# Notebook: a nanobody against Plasmid maintenance system killer

The target's chain begins with a methionine, and that residue lies in the site itself: a flexible, greasy side chain with acidic residues for neighbours. The target is Plasmid maintenance system killer from Rhodospirillales, possibly shown here as a single domain. The binder is a nanobody, a single antibody domain that meets its target mostly through three loops, CDR1 to CDR3. Everything said here about structure and binding is inferred by computation; none of it has been observed.

Target sequence: MINTYKNAKTRKVHETGEPKGSKGLDGERAARVLDILDAADGLNALPVLASYRVHKLKGDRDGQWSITVNLPWTVCFMPTDQGWDDVEITDYHKG

Starting nanobody: DVQLQASGGGSVQAGGSLRLSCVASQNISNFIVMGWYRQVPGSQRERVALIGKKKTVYAGSVEGRFTISRDNAKNSIYLQMNNLKPEDSAVYYCRATDSKLYWGQGTQVTVSS

The two are predicted to dock like this:
């Protein structure tokens, strides 16, 4: 389950399906990805479909994982023993 | 086209109980997540309870008072709401997720002190 959101915008997109100012974000798809993440019981329960591109991040976001919403938008999160921390919708590839 | 029909709302006094039902037009075992959201006029919808394949999730404000459940044979989920408080007054919406996102129409819950 999601323990914390990185920001209020991510939480509001999850609740409403509206992009909340993130240009080009598919807000309804983001809300679906966040539902999947919130109900998942560990990393093994996450979808393995190629379009989700679930993978561990490196560099500045080492320890985080990513699920694709619609390029360039992703959901990043930190796995913990108690669920998912710092859940964030972001375009992290822009830097 | 998936239809979600929510029902069971009504008026109760504080401390009372209600049970909400949401019936889907298709086999709910195909959904990854189902759940309940609520909305007070002028606010955004907020998560109340979710039910996935193995796990349930509750908003902190309802934990211990509300219970979500699923009956696959009846294509339904339920929300048992106990020890209701005035701040639980809202329109409650059923939501389901597979490759698409589905919302039901709301059912009004009103808790008077």

Numbers run sequentially along each chain, so they do not follow antibody numbering schemes. On the target, M1 and I2 sit in a loop. Helical residues include H14, E15, E28, A31, R32, D35 and D38, with A40 and D41 in the loop just after. The site therefore mixes acids, a few bases and small greasy patches. The starting nanobody has no reliable modelled placement on it, so its contacts are unknown. It is the first current lead.

## T97V

T97 lies in CDR3 of the binder. The replacement swaps threonine's hydroxyl for a methyl group, keeping the size and losing the polarity. The interface with the target after T97V is plausibly less stable, and the lead stays as it is. Neither version has a dependable modelled placement, so no contact explains the result. Lost hydrogen-bonding ability is one possible reason.

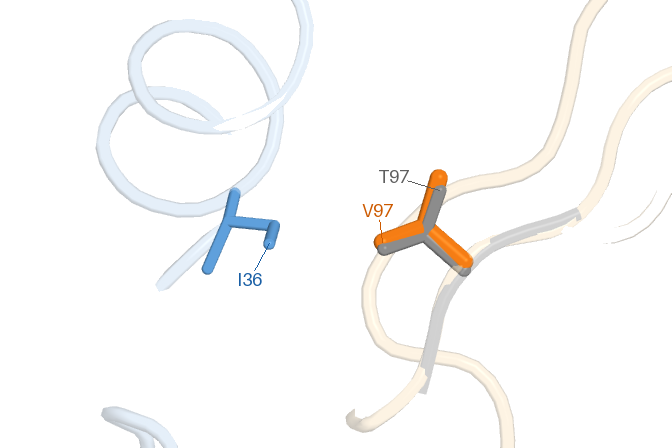
Close-up of T97V with target residue I36, the old binder laid onto the new pose; the old side chain is gray, the new one orange and the target's residue blue. Each close-up shows one of several predicted models, with close polar atoms joined by dashes; the text follows the consensus of the predictions, so the two can differ.

## G52H + T97I

This mutant pairs two replacements: G52H puts an imidazole ring where CDR2 had no side chain, and T97I makes CDR3 position 97 larger and fully greasy. The double mutant's affinity probably sinks below that of the current lead, which is kept. Contacts are again unresolved on both sides, so the loss cannot be divided between the two. It does agree with T97V in giving no support to a greasy residue at 97.

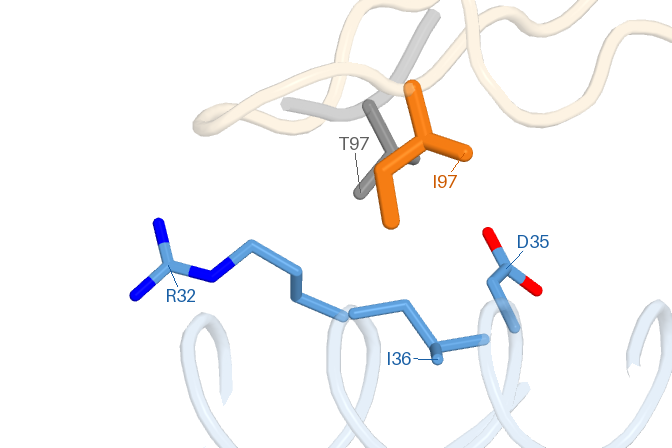
Close-up of T97I with target residues R32, D35 and I36.

## K100D

K100, also in CDR3, changes from a long basic side chain to a short acidic one. K100D is, by prediction, a loss for binding, and K100 stays. No contact is resolved for either residue. A plausible reason is charge: a site with this many acids may repel another one.

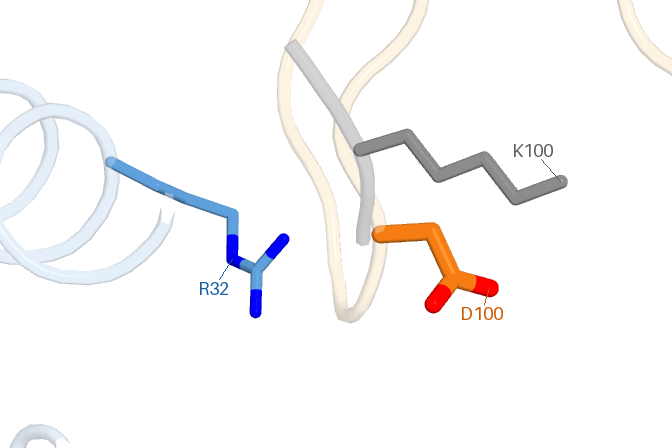
Close-up of K100D with target residue R32.

## V57K + L101I

V57K gives CDR2 a long, positively charged side chain in place of a small greasy one. L101I, in CDR3, only moves a branch within a greasy side chain of equal size. Carrying V57K + L101I, the complex with the target appears more stable than the current lead, so both replacements are carried forward.

The old contacts are unknown, but the new ones are clear. K57 lies against M1, A39 and D41, hydrogen-bonds to the backbone of A40 and forms a salt bridge with D41, while I101 rests on A31. Lysine suits this spot plausibly because it offers a positive charge to an acid and a greasy stem to M1. How much I101 adds is not isolated.

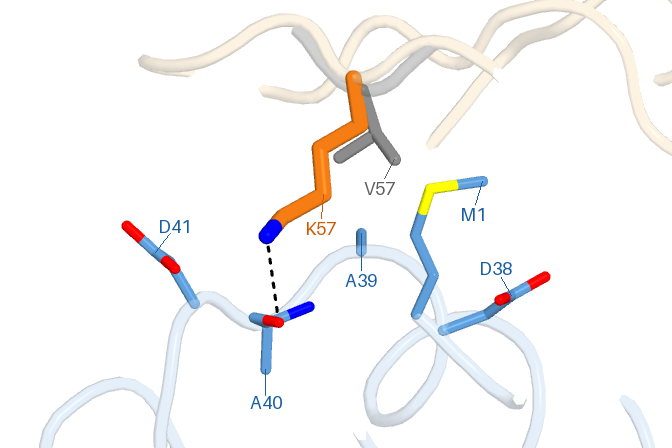
Close-up of V57K with target residues M1, D38, A39, A40 and D41, the old binder laid onto the new pose.

## L50F

L50 sits in CDR2, against D38 and A39 of the target. The replacement brings in a larger, aromatic side chain. The L50F mutant probably binds much more strongly, and F50 joins the lead.

F50 now touches M1 and D38, and the nanobody settles in a shifted position. There Y37 packs on E15, R47 hydrogen-bonds to E15 through its backbone, and K57 reaches the backbone of I2. Contacts from I32 to R32, Q44 to R11 and R47 to M1 disappear. The ring's greasy surface plausibly suits M1, though the shift makes it hard to say how much of the gain is direct.

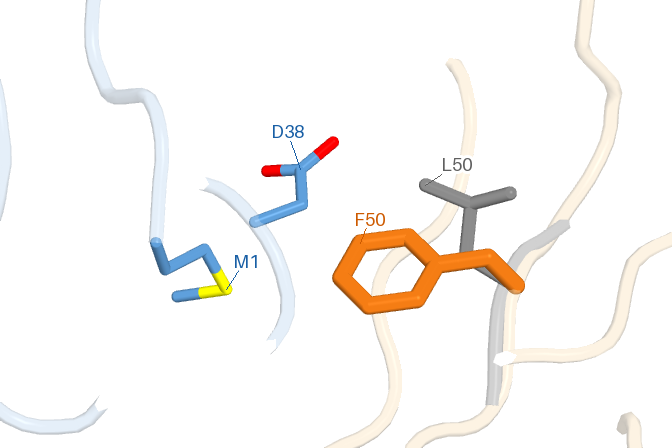
Close-up of L50F with target residues M1 and D38, the old binder laid onto the new pose.

## F50G + R95K

F50G strips the CDR2 side chain away entirely. R95K, at the start of CDR3, keeps the positive charge but trades arginine's broad head for lysine's single amine. The interface with the target after F50G + R95K is plausibly far less stable, and the lead is unchanged.

In the lead, F50 touches M1 and D38, while R95 hydrogen-bonds to the backbone of H14 and forms a salt bridge with D35. The mutant has no trustworthy placement, so neither set of contacts can be confirmed. Losing the ring, losing arginine's head, or both could be responsible.

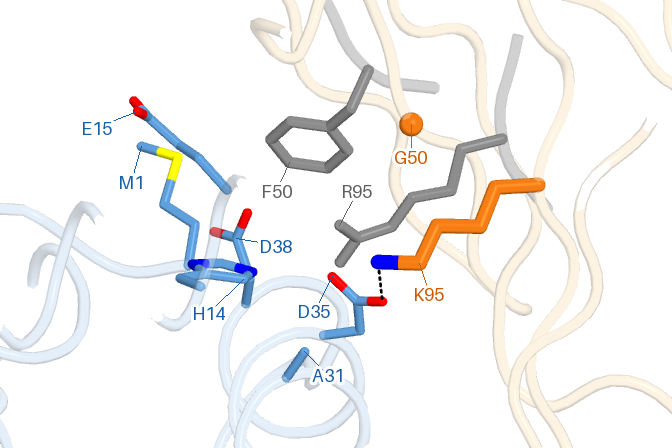
Close-up of R95K and F50G with target residues M1, H14, E15, A31, D35 and D38.

## K57V

This replacement returns CDR2 position 57 to valine, now within the improved lead. The K57V mutant's affinity probably sinks far below that of the current lead, so K57 stays.

V57 still touches M1, but K57's hydrogen bond to the backbone of I2 is gone, as is R47's backbone hydrogen bond to E15. The likely reason is that valine has neither charge nor a polar group to offer; contact with M1 alone does not seem to be enough.

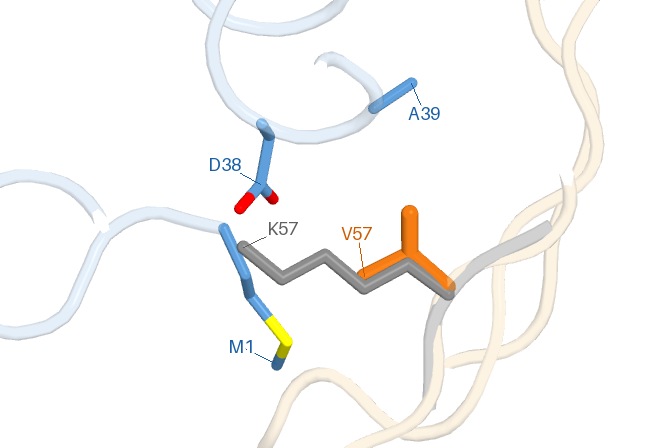
Close-up of K57V with target residues M1, D38 and A39, the old binder laid onto the new pose.

## I101V

I101 in CDR3 loses one carbon and stays greasy. I101V is predicted to be a large loss for binding, and I101 is kept.

I101 packs on E28, A31 and R32; V101 makes only marginal contact with E28, A31 and D35. The whole nanobody also shifts, giving up the contacts of Y37 and R47 with E15 and of K57 with I2, while I32 and Q44 pick up R32 and R11. Valine is plausibly too short to fill this spot.

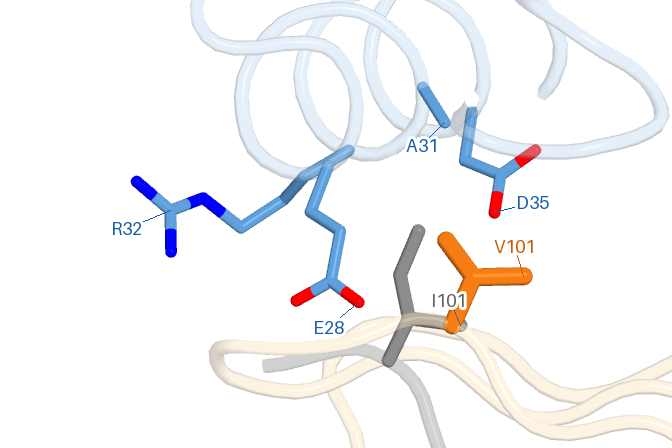
Close-up of I101V with target residues E28, A31, R32 and D35.

## I101N

The same CDR3 position now receives asparagine, which is polar and uncharged. Carrying I101N, the complex with the target appears far less stable than the current lead, which stands.

I101's packing on E28, A31 and R32 has no reliable counterpart in the mutant, whose placement is uncertain. A polar amide is plausibly a poor substitute for a greasy side chain beside A31.

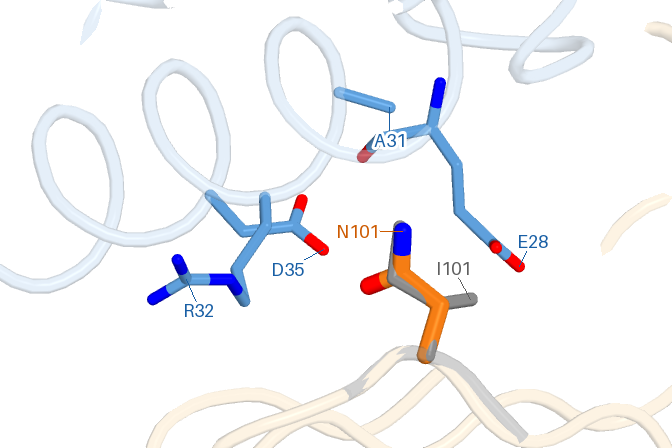
Close-up of I101N with target residues E28, A31, R32 and D35, the variant laid onto the earlier design's pose.

## K55H + K57Y

Two CDR2 lysines change together: K55 to histidine, shorter and mostly uncharged at neutral pH, and K57 to tyrosine, aromatic and uncharged. The K55H + K57Y mutant probably binds much less strongly, and both lysines stay.

K55 had packed on M1 and held a salt bridge with D41; H55 only rests against D41. Y57 keeps M1 but not the hydrogen bond to I2's backbone. R47's backbone bond to E15 and I101's contact with E28 also go. Lost positive charge is a plausible common cause, but the two replacements cannot be separated.

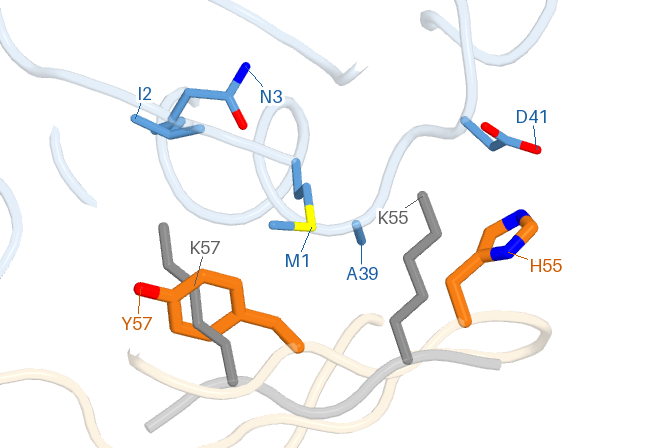
Close-up of K55H and K57Y with target residues M1, I2, N3, A39 and D41.

## T97A + S99I

Both replacements lie in CDR3. T97A removes the hydroxyl and shrinks the side chain; S99I turns a small polar residue into a bulky greasy one. The interface with the target after T97A + S99I is plausibly much less stable, and the lead holds.

With a modelled interface available, T97's part is visible: it packs on R32 and D35 and hydrogen-bonds to D35. S99 hydrogen-bonds to R32 through its backbone. Neither contact can be confirmed in the mutant. Alanine cannot replace the hydroxyl's hydrogen bond, which may account for part of the loss; the share due to I99 is unknown.

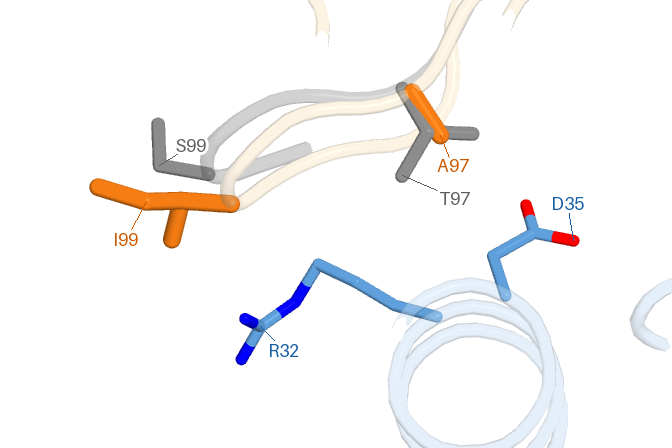
Close-up of T97A and S99I with target residues R32 and D35, the variant laid onto the earlier design's pose.

## K57Q

At CDR2 position 57, glutamine keeps a polar end but is shorter than lysine and carries no charge. The K57Q mutant's affinity probably sinks far below that of the current lead, and K57 remains.

Q57 still touches M1 but loses the hydrogen bond to I2's backbone. Contacts of Y37 and R47 with E15, and of I101 with E28, vanish too. Polarity alone plausibly cannot stand in for lysine's length and charge.

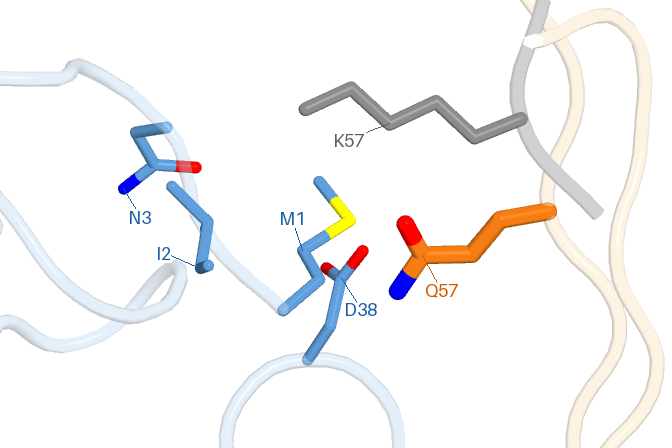
Close-up of K57Q with target residues M1, I2, N3 and D38.

## D98W + I101L

D98W exchanges a small acid in CDR3 for the largest aromatic side chain, and I101L restores leucine at 101. D98W + I101L is predicted to be a gain for binding, and both replacements are carried forward.

D98 had only a faint contact with R32; W98 hydrogen-bonds to R32 through its backbone. L101 packs on R32 but no longer on E28 or A31. Elsewhere, K57 gains a salt bridge with D38. Removing an acid from a site rich in acids may help, but neither replacement is tested alone, and no contact of the tryptophan ring itself is resolved.

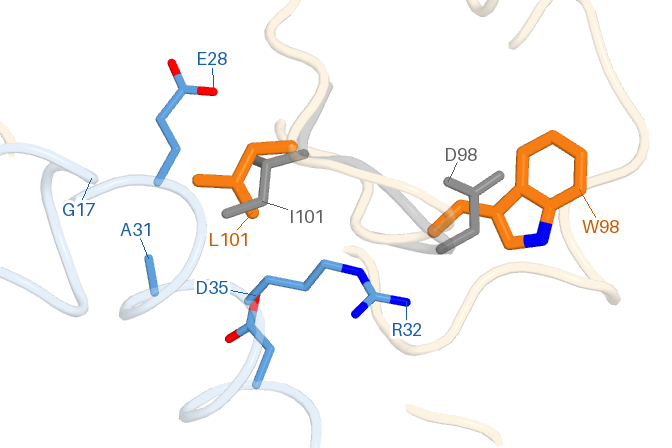
Close-up of I101L and D98W with target residues G17, E28, A31, R32 and D35.

## K55Y

K55 in CDR2 gives way to tyrosine, exchanging charge for an aromatic ring with a hydroxyl. Carrying K55Y, the complex with the target appears far less stable than the current lead, so K55 stays.

K55 packs on M1, hydrogen-bonds to A40's backbone and forms a salt bridge with D41. Y55 is hardly idle: it packs on M1 and A39 and hydrogen-bonds to the backbone of D38 and A39, while neighbouring K54 takes up a salt bridge with D41. The contacts therefore explain the large drop poorly. The lost charge at 55 is the simplest candidate.

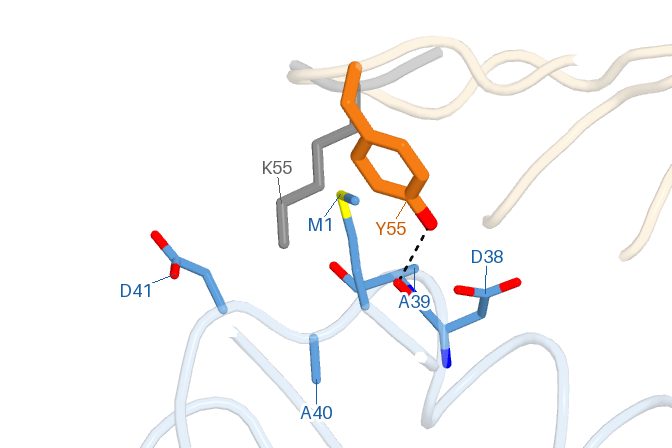
Close-up of K55Y with target residues M1, D38, A39, A40 and D41.

## K55Y + S99A

K55Y returns, now joined by S99A, which removes a small hydroxyl in CDR3. The K55Y + S99A mutant probably binds much less strongly, and the lead is unchanged.

Y55 packs only on A39, without K55's contacts to M1, A40 and D41. A99 keeps the backbone hydrogen bond to R32, as expected for a bond that does not use the side chain. Since K55Y alone is already a large predicted loss, the lost lysine plausibly matters here too; the effect of S99A is not isolated.

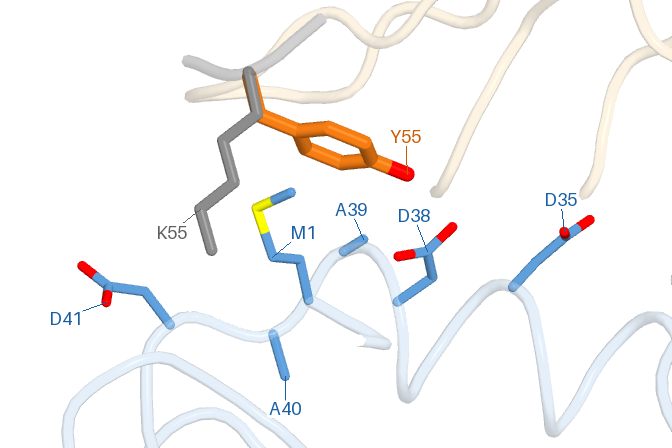
Close-up of K55Y with target residues M1, D35, D38, A39, A40 and D41.

## F50T

The phenylalanine at CDR2 position 50 becomes threonine, smaller and polar. The interface with the target after F50T is plausibly more stable, and T50 enters the lead.

This is surprising from the contacts alone. F50's packing on D38 disappears, T50 has no lasting contact of its own, and R47 loses a salt bridge with D38. In return, Q44 packs on K12 and K55 hydrogen-bonds to D38's backbone. Perhaps a smaller side chain lets these neighbours settle better, but the contacts do not settle the matter.

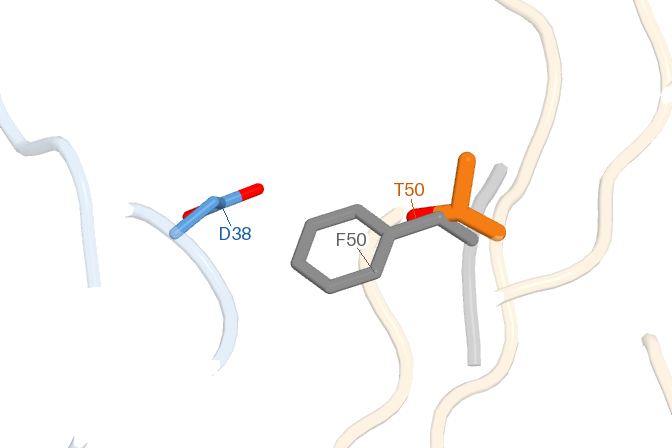
Close-up of F50T with target residue D38.

## K57R + L101V

K57R keeps the positive charge in CDR2 but changes the shape of the head that carries it; L101V shortens the greasy CDR3 side chain. The K57R + L101V mutant's affinity probably sinks far below that of the current lead, which is kept.

R57 still touches M1 but loses both the hydrogen bond to I2's backbone and the salt bridge with D38. V101 keeps A31 and R32. Contacts from R47 to E15, K55 to D38 and W103 to T16 also go. Arginine's bulkier head plausibly fits less well here, though V101 may share the blame.

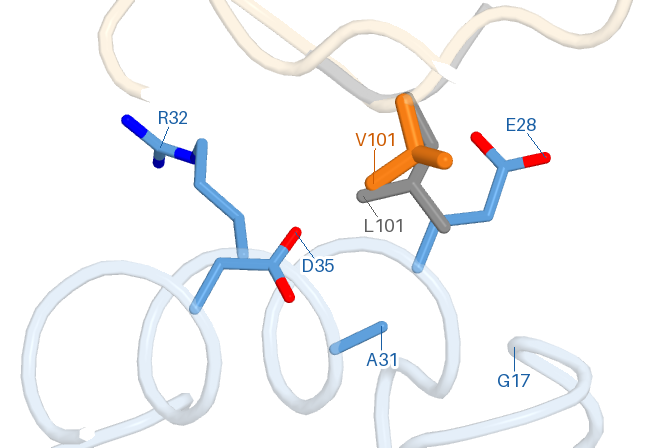
Close-up of L101V with target residues G17, E28, A31, R32 and D35.

## The final lead

The best design is the one carrying T50, K57, W98 and L101. It differs from the start by L50T, V57K and D98W, since position 101 has returned to leucine. It is predicted to bind far more strongly than the starting nanobody, through an interface modelled with confidence.

Final nanobody: DVQLQASGGGSVQAGGSLRLSCVASQNISNFIVMGWYRQVPGSQRERVATIGKKKTKYAGSVEGRFTISRDNAKNSIYLQMNNLKPEDSAVYYCRATWSKLYWGQGTQVTVSS

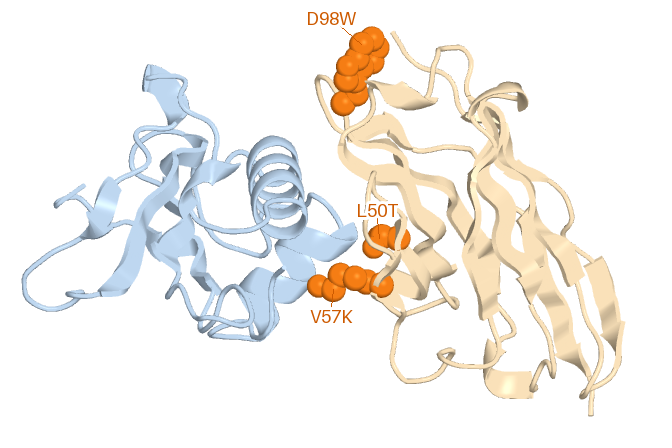
The whole final complex, target pale blue and binder pale orange, with the side chains that differ from the start shown as orange spheres.

## What this target wants from a binder

The predictions favor positive charge facing the target's acids. In CDR2, lysine at 57 is the best supported choice: it touches M1, hydrogen-bonds to I2's backbone and pairs with D38. Valine and glutamine each lose heavily there on their own, and tyrosine and arginine lose in company. Lysine at 55 pairs with D41, and tyrosine in its place is costly even though it makes contacts of its own. In CDR3, R95 pairs with D35 and reaches the backbone of H14 and E15, so arginine looks worth keeping, although its only replacement was tested alongside another.

CDR3 also needs a small polar residue and a greasy one. Threonine at 97 hydrogen-bonds to D35, and no greasy replacement there is favored. Position 101 favors leucine or isoleucine against A31 and R32; from isoleucine, both shorter valine and polar asparagine are large predicted losses. Backbone hydrogen bonds from W98 and S99 to R32 complete this side. Tryptophan at 98 is promising but unproven alone, and an acid at 100 is best avoided.

Position 50 asks for caution. Phenylalanine improves on leucine, yet threonine improves on phenylalanine without a lasting contact of its own. What a side chain allows its neighbours to do may matter as much as what it touches.